Target, a thioesterase domain-containing protein from Hyphomicrobiales: MGLLAGAALVLPSLPAEAKTQQAAMPPNATSPHQADVYLLRGFADIFSTGIDEIGAELQAAGVNAHVQGHAAWRLVLNRIVADQQKNGHLPVVLIGHSLGANAAIYIAEELERRGIAVDYMATFAATGPDPLPGNVRRVVNFYFKQHGWGLPLVPGPRFHGHLENRDFSNAKDVGHFNIEKQRPLQAEVVRDVLAVVNAD

Starting antibody Fv, with heavy (HC) and light (LC) chains each numbered sequentially: VH: EVQLVQSGAEVKKPGESLKISCKGSGYSSIDSVIGWVRQMPGKGLEWMGIIVVYLGFSRYSPSFQGQVTISADKSITTAYLQWSSLKASDTAMYYCARAIRIMNGALYDLWGQGTLVTVSS VL: DIVMTQTPLSSPVTLGQPASISCRSSQSLDEFPGHNQLSWLQQRPGQPPRLLIYEASIRFSGVPDRFSGSGAGTDFTLKISRVEAEDVGVYYCMQTRQLPLTFGGGTKVEIK

The predicted pose of the binder on its target:
């Protein structure tokens, strides 16, 4: 009880048909801000406030960015699949911290089974990442060598994309709970996302 | 060399306050995540809550919400468990433990020696 | 809250014989398929708990290979292939799938 205290009783049961005015999707699939950009928080959501900051910066730049908890990975997967079916190819961007980074990679695995590419991924301190699937075109991973608080990503057997593992083991005052809050890293990720979503 | 050292045993009366400590050493406070676990005499383990020492963020088991305060001093890599008014039913062993993966995959890989709290009139 | 149920409550075993401890959860502990968030702890008499197994089946560093974990979803098992005198104590499963973290009630292993 109380888990979804704010959500369970207030879920709108209004007619969802109001979205018919979403009028057959604009014909300009090349719009610079038409992309599926999902950011995934780690445990309990309160430890990943840097993800919310990146999301807000992207939204302020006109990107339709969605911030979710890692537990919503099935919802994220289903939305991406539906968008690809409805709108044709759109850029897919996944960003995650901690368990959210693990979730981003798992979503990518499921998208691979469906023939959908992930154009850009950014991961901060993944705690138990699967090997990278073959559909990830480019990924940057911010990690630490010790204690298992952020692991390097490893390519899976089908991976042919670009992987950059960035080691922060020697960075003073940077650890699992603040690596996604580092302004230079946030700025780098925002810049990379904008480049991906604005590529026509 | 990596260890958690808890404050010593306490004998208290009902209504008194108490703050016990758990000091981490041999690792950076930025990586310090401490859970508190109660073990009543002859009973099993109960998770009380967790704190990210560096950020001061805490979460409580619903059974302990409002009953105790978990806090930290990141400058000395120390977590605290505090009661404003002890009850006899608070008599127990209290352990702190370090988590190295707290996000649904928490590994309590390092445990303090325990602090025995006895509350009797 | 995820309820963890351990059986048996007590497991007296002859030295050198196997022991098997069951743990059941009220909800699936899969974070993702194949990633079960269950740990096993050992508490020897008069000592704090120590980690034995994580993610249902992965032995923690320094844990002897006579300890093994198995299971998925809601059903998990800890086995000790040959119980030694130093294995006397109480064993707890713990789910780490969601807050609050919760323990099983414990299984006391003792030499008969």
């Amino acid at each position: 009880m109380g888990l979804l205290a704010g959500a369970a009783l207030v879920l709108p049961s209004l007619p969802a048909e109001a979205k018919t005015q979403q009028a057959a999707m604009p014909p300009n699939a090349t719009s610079p801000h038409q992309a599926d950009v999902y950011l995934l928080r780690g445990f309990a959501d309160i430890f990943s406030t840097g993800i919310d900051e990146i999301g807000a910066e992207l939204q302020a730049a006109g990107v339709n960015a969605h911030v979710q908890g890692h537990a919503a990975w099935r919802l994220v997967l289903n939305r991406i699949v539906a968008d690809q079916q409805k709108n044709g190819h759109l850029p897919v961007v996944l960003i995650g911290h901690s368990l959210g980074a693990n979730a981003a990679i798992y979503i990518a695995e499921e998208l691979e089974r469906r023939g959908i590419a992930v154009d850009y991924m950014a991961t901060f301190a993944a705690t138990g990442p699967d090997p990278l699937p073959g559909n990830v075109r480019r990924v940057v991973n911010f990690y630490f060598k010790q204690h298992g608080w952020g692991l390097p990503l490893v390519p899976g057997p089908r991976f042919h994309g670009h992987l950059e593992n960035r080691d922060f083991s020697n960075a003073k005052d940077v650890g699992h709970f603040n690596i996604e809050k580092q302004r230079p890293l946030q700025a780098e990720v925002v810049r990379d996302v904008l480049a991906v979503v604005n590529a026509d | 060399e990596v260890q958690l050292v808890q404050s010593g045993a306490e004998v208290k009366k009902p209504g008194e306050s108490l703050k016990i400590s758990c000091k981490g050493s041999g690792y950076s406070s930025i990586d310090s995540v401490i859970g508190w676990v109660r073990q009543m005499p002859g009973k099993g383990l109960e998770w009380m809550g967790i704190i990210v020492v560096y950020l001061g963020f805490s979460r409580y088991s619903p059974s302990f919400q409002g009953q105790v305060t978990i806090s930290a001093d990141k400058s000395i890599t120390t977590a605290y468990l505090q009661w404003s008014s002890l009850k006899a039913s608070d008599t127990a062993m209290y352990y702190c433990a370090r988590a190295i993966r707290i996000m649904n995959g928490a590994l309590y890989d390092l445990w303090g020696q325990g602090t025995l709290v006895t509350v009797s009139s | 809250d995820i309820v963890m149920t351990q059986t048996p409550l007590s497991s007296p075993v002859t030295l050198g014989q196997p022991a098997s401890i069951s743990c059941r959860s009220s909800q699936s502990l899969d974070e993702f398929p194949g990633h079960n968030q269950l740990s096993w702890l050992q508490q020897r008499p008069g000592q704090p708990p120590r980690l034995l197994i994580y993610e249902a089946s992965i032995r923690f560093s320094g844990v002897p290979d006579r300890f093994s974990g198995s299971g998925a979803g809601t059903d998990f098992t800890l086995k000790i292939s040959r119980v030694e005198a130093e294995d006397v104590g109480v064993y707890y499963c713990m789910q780490t799938r969601q807050l609050p973290l919760t323990f099983g009630g414990g299984t006391k292993v003792e030499i008969k």

All structures and binding effects here are computed, and would need experiments to confirm them.

## Round 1

Problem: HC Ile30 rests against target Asp173 and Val174. HC Asn104 meets target Phe43 and Leu99 and hydrogen-bonds to His70, which LC Glu31 grazes. What do HC I30E, HC N104T and LC E31D do together?

Solution: Predicted affinity falls sharply, and the start remains the incumbent. The variant cannot be placed reliably. Repulsion between HC Glu30 and target Asp173 is one possible cause.

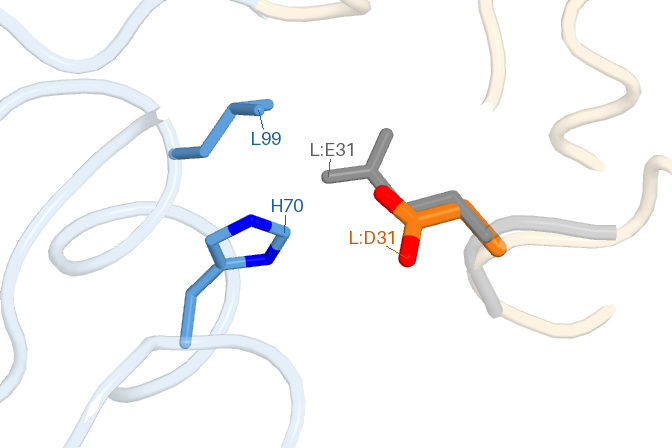
LC E31D, laid onto the earlier pose near target His70 and Leu99, with the old side chain gray, the new orange and the target blue. Only one of the repeated predictions is pictured each time, with dashes for its possible hydrogen bonds; the description keeps to bonds found in a majority of the models.

## Round 2

Problem: HC Asp31 brushes target His147, Trp149, Gly175 and His176, while LC Phe32 nestles among target Trp73, Asn102, Ala103 and Tyr106. How do HC D31P and LC F32H fare?

Solution: The pair scores far below the incumbent and is dropped. No dependable binding geometry emerges. Histidine may be too polar for that aromatic patch, or proline may distort its loop.

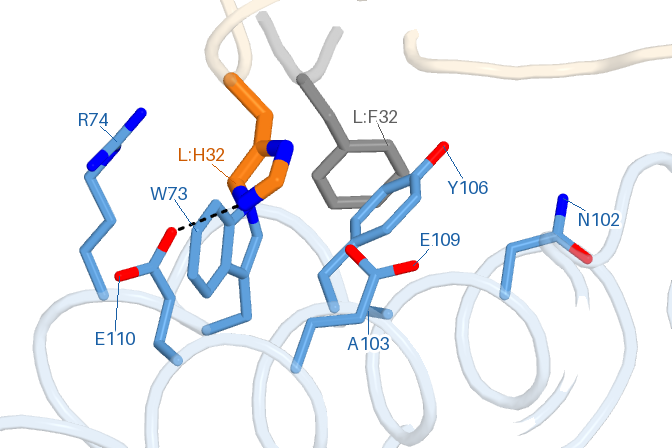
LC F32H among target Trp73, Asn102, Ala103 and Tyr106.

## Round 3

Problem: HC Arg101 hydrogen-bonds to the backbone of target Thr127, and HC Asp31 has only glancing contacts. What follows from HC D31W with HC R101W?

Solution: The modelled interface deteriorates, so the incumbent stays. HC Trp31 meets target Asp173, Val174, Gly175 and Asn178, and HC Trp101 meets target Phe43, Leu99 and Trp149. However, the binder shifts and HC Ile30 loses its contacts, suggesting that the rings fit only by displacing their neighbors.

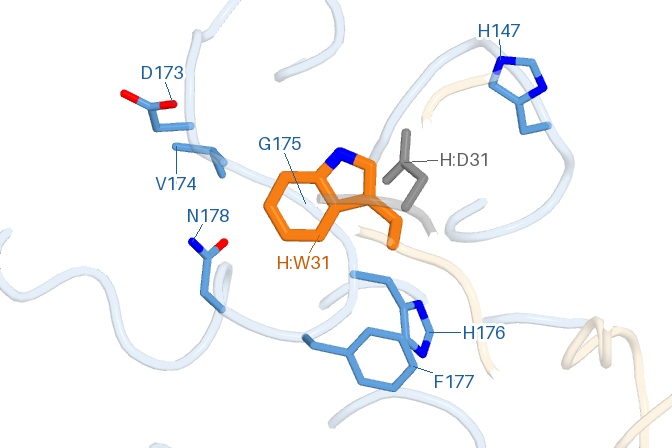
HC D31W beside target Asp173, Val174, Gly175 and Asn178.

## Round 4

Problem: HC Met103, in CDR-H3, lies against target Phe43. What happens when HC M103G removes its side chain?

Solution: Predicted affinity rises greatly, and this becomes the incumbent. The backbone of HC Gly103 hydrogen-bonds to target Thr127, and HC Arg101 gains contact with target Leu99. Glycine's small size and flexibility probably let the loop settle closer.

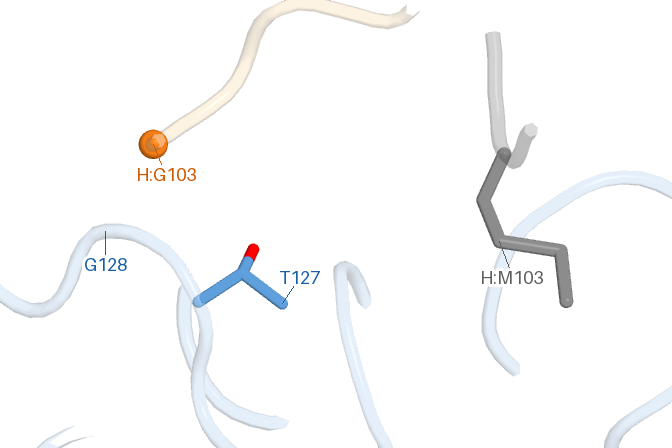
HC M103G near target Thr127 and Gly128, with the old binder laid onto the new pose.

## Round 5

Problem: HC Val52, in CDR-H2, touches target Phe47 and Phe177. How does HC V52S compare?

Solution: By the model, this variant is far less likely to bind, and valine stays. No trustworthy pose results. Serine offers the two rings less nonpolar surface, which this particular incumbent may depend on.

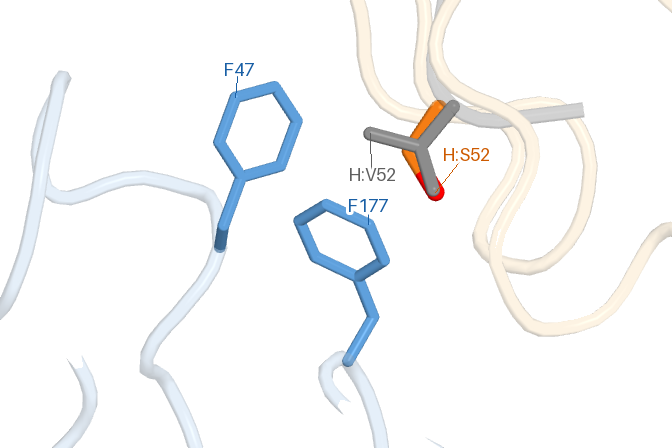
HC V52S with target Phe47 and Phe177.

## Round 6

Problem: HC Asp31 now hydrogen-bonds to target His147 and the His176 backbone. HC Arg101 lies along target Leu99, Thr127 and Trp149, and LC Phe32 keeps its aromatic patch. What comes of HC D31L, HC R101K and LC F32W?

Solution: The set is computed to be strongly unfavorable and is discarded. Its placement is uncertain. Tryptophan might overfill the patch and leucine cannot make aspartate's hydrogen bonds, but no single swap can be blamed.

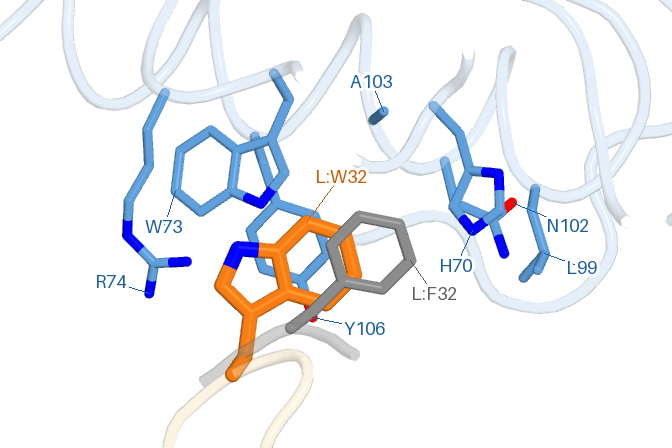
LC F32W, laid onto the earlier pose among target Trp73, Asn102, Ala103 and Tyr106.

## Round 7

Problem: LC Glu31 hydrogen-bonds to target His70, while LC Thr96 and LC Leu101 skim target Phe43. What is the effect of LC E31W, T96I and L101Y?

Solution: The modelled interface deteriorates badly, leaving the incumbent in place. LC Trp31 contacts target His70 and Leu99, with a backbone hydrogen bond to Trp73. LC Tyr101 presses against target Phe43, LC Ile96 only skims it, and LC Leu99 loses target Ala44. These contacts do not explain so large a drop.

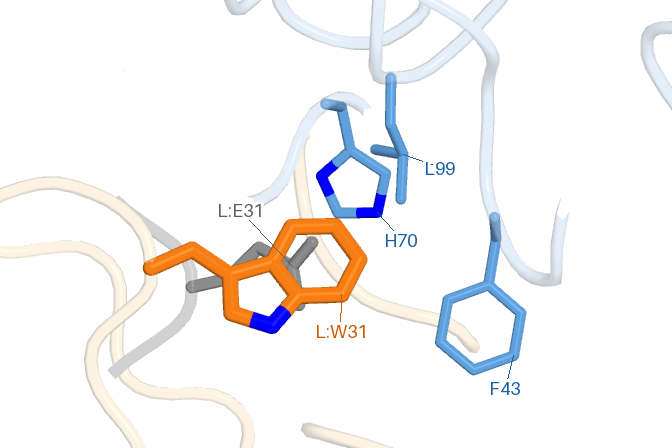
LC E31W near target Phe43, His70 and Leu99.

## Round 8

Problem: HC Arg101 contacts target Leu99, Thr127 and Trp149, and LC Glu31 bonds to target His70. What if HC R101I and LC E31L remove both charges?

Solution: The pair scores above the incumbent and is carried forward. HC Ile101 keeps target Leu99 and Thr127. LC Leu31 touches target His70 and Ala71, and its backbone bonds to Trp73 and Arg74. HC Gly103 and Asn104 gain hydrogen bonds to target Asn102 and Tyr106, respectively. Medium-sized nonpolar side chains may be easier to bury here, though neither swap is isolated.

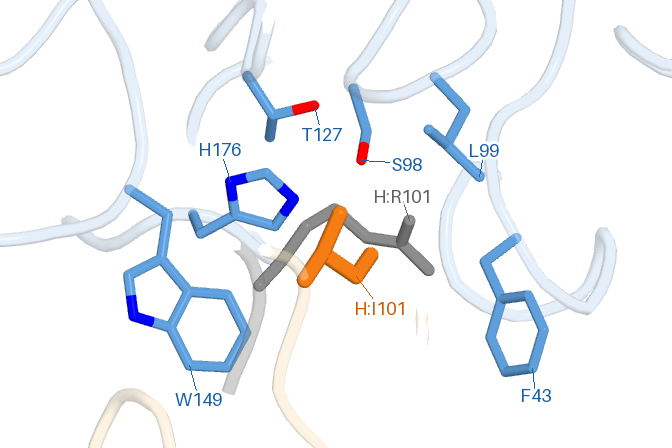
HC R101I among target Phe43, Leu99, Thr127 and Trp149.

## Round 9

Problem: Neither HC Ser32 nor LC Ile58 touches the target consistently. What do HC S32A and LC I58K bring?

Solution: Predicted affinity is essentially unchanged, and neither is kept. HC Ile101 picks up target Trp149, but both new residues lack lasting contacts, which probably explains the tie.

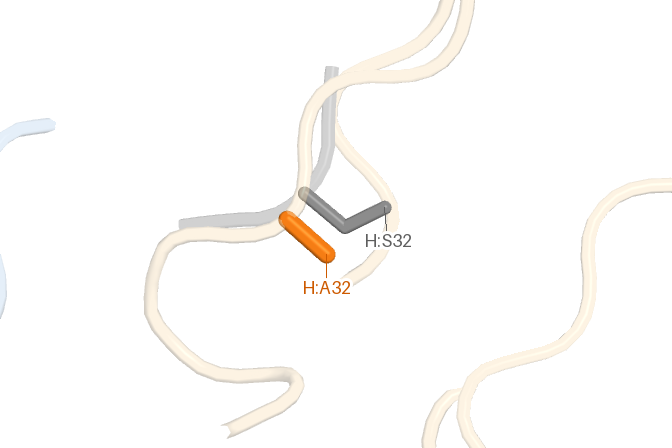
HC S32A, with no target residue close enough to draw.

## Round 10

Problem: HC Phe57 leans on target Ile46, HC Ala99 grazes target Trp149, and LC Asp30 forms a salt bridge with target Arg74. Where do HC F57L, HC A99L and LC D30E lead?

Solution: The trio is computed to be favorable and becomes the incumbent. HC Leu99 reaches target Phe43, and HC Ile101 gains target Trp149. HC Leu57 makes only light contacts, and LC Glu30 loses the salt bridge. Added nonpolar packing by CDR-H3 may outweigh those losses, but the credit belongs to the set.

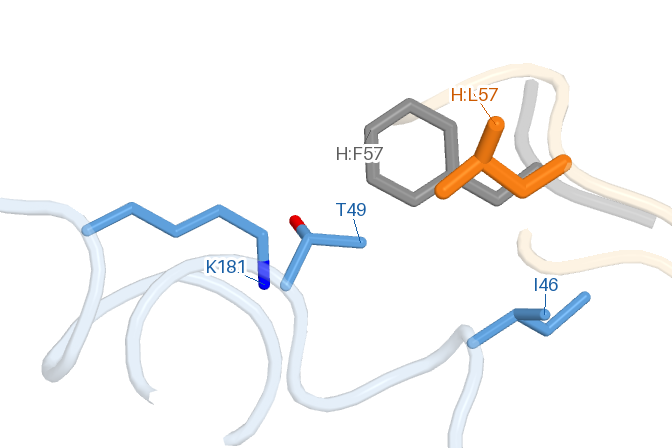
HC F57L near target Ile46, Thr49 and Lys181.

## Round 11

Problem: HC Ile30 covers target Asp173, Val174, Gly175 and Asn178. HC Asp31 meets target Trp149 and Gly175 and bonds to the His176 backbone, while LC Thr96 skims target Phe43. How do HC I30L, HC D31L and LC T96L perform?

Solution: They score about level with the incumbent, which stays. HC Leu30 retains target Asp173 and Val174, HC Leu31 retains target Trp149, and LC Leu96 still skims target Phe43. Hydrogen bonds also vanish elsewhere, so the contacts do not readily explain the tie.

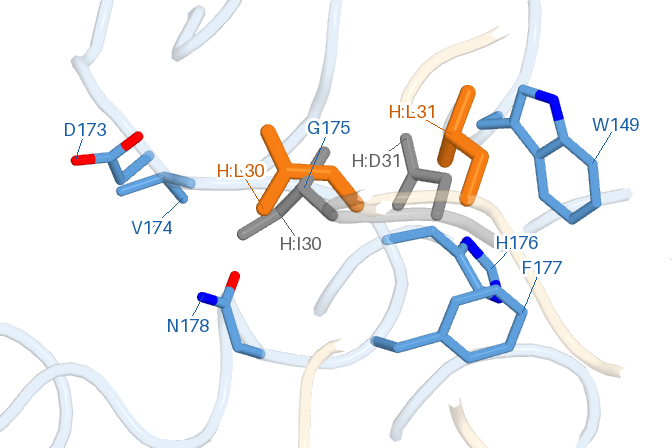
HC I30L and D31L beside target Trp149 and the loop from Asp173 to Asn178.

## Round 12

Problem: HC Ile50 touches target Phe47, and HC Asn104 hydrogen-bonds to target Asn102 and Tyr106. What results from HC I50W with HC N104R?

Solution: Predicted affinity falls, and both are set aside. HC Trp50 spans target Phe43, Ala44 and Phe47. HC Arg104 bonds to target Tyr106 and Gly128 and forms a salt bridge with Asp130. Losing the bond to target Asn102, plus that between LC His35 and target Tyr106, may cost more than the bulkier residues add.

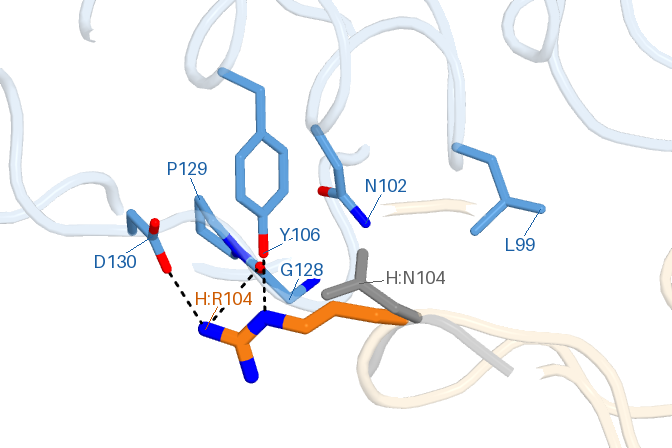
HC N104R among target Asn102, Tyr106, Gly128 and Asp130.

## Round 13

Problem: HC Val52 still meets target Phe47 and Phe177, while HC Ile102 has no lasting contact. What about HC V52N with HC I102R?

Solution: By the model, binding is about as likely as before, and the incumbent holds. HC Asn52 keeps only target Phe47, and HC Arg102 finds no steady partner. A new bond from HC Asp31 to the backbone of target Phe177 may help offset losses elsewhere.

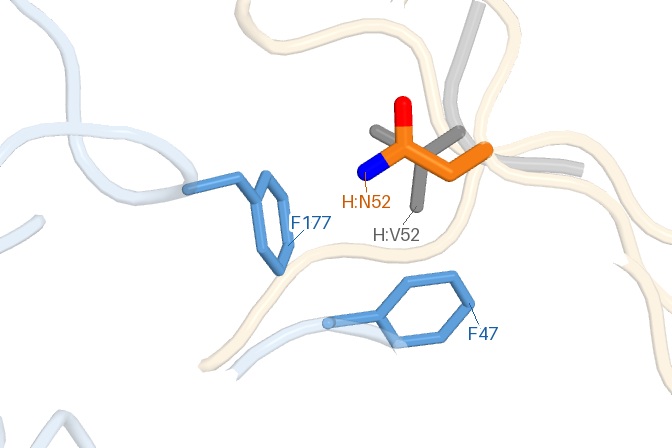
HC V52N with target Phe47 and Phe177.

## Round 14

Problem: HC Val52 touches the same two rings, and LC Asn36 has no persistent target contact. How does this incumbent respond to HC V52S with LC N36D?

Solution: Predicted affinity hardly moves, and the swaps are not adopted. HC Ser52 retains target Phe47 but loses Phe177. Serine is far more costly in round 5, so the swaps kept since may cushion the loss, although LC N36D could also contribute.

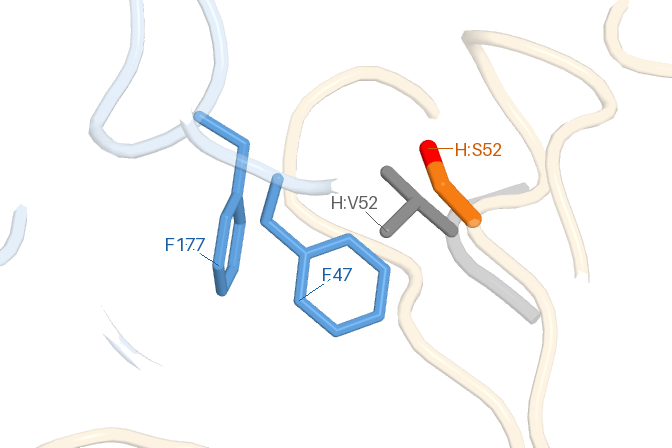
HC V52S beside target Phe47 and Phe177.

## What the predictions favor

The best design carries HC F57L, A99L, R101I and M103G with LC D30E and E31L, and its predicted affinity is far above the start's.

Its sequence: VH: EVQLVQSGAEVKKPGESLKISCKGSGYSSIDSVIGWVRQMPGKGLEWMGIIVVYLGLSRYSPSFQGQVTISADKSITTAYLQWSSLKASDTAMYYCARLIIIGNGALYDLWGQGTLVTVSS VL: DIVMTQTPLSSPVTLGQPASISCRSSQSLELFPGHNQLSWLQQRPGQPPRLLIYEASIRFSGVPDRFSGSGAGTDFTLKISRVEAEDVGVYYCMQTRQLPLTFGGGTKVEIK

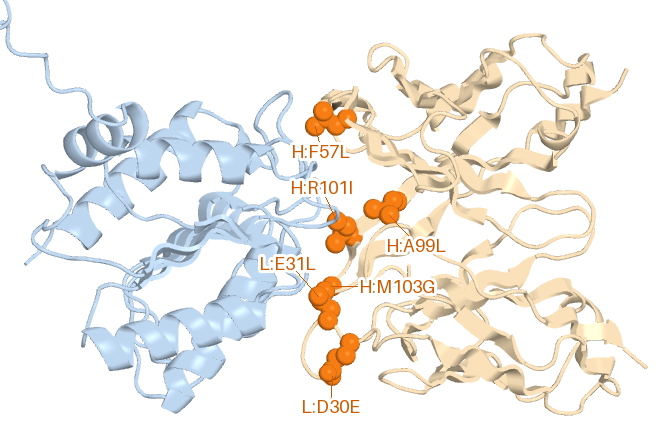
The final complex, with the target pale blue, the binder pale orange and side chains that differ from the start as orange spheres.

The predictions favor a close-fitting CDR-H3. Glycine at HC 103, whose backbone bonds to target Asn102 and Thr127, is the only gain traced to a single swap. Aliphatic residues at HC 99 to 101 cover target Phe43, Leu99 and Trp149, while HC Asn104 supplies hydrogen bonds to target Asn102 and Tyr106.

In CDR-L1, the favored arrangement puts LC Leu31 against target His70 and Ala71, and LC Phe32 against target Trp73 and Tyr106. Valine is the safest choice at HC 52, although later variants tolerate small polar residues there.

The model disfavors sets that replace LC Phe32 or HC Asn104, and every set that introduces tryptophan, though none of these swaps is tested alone. Extra contacts from bulky side chains are a poor guide to predicted affinity for this target.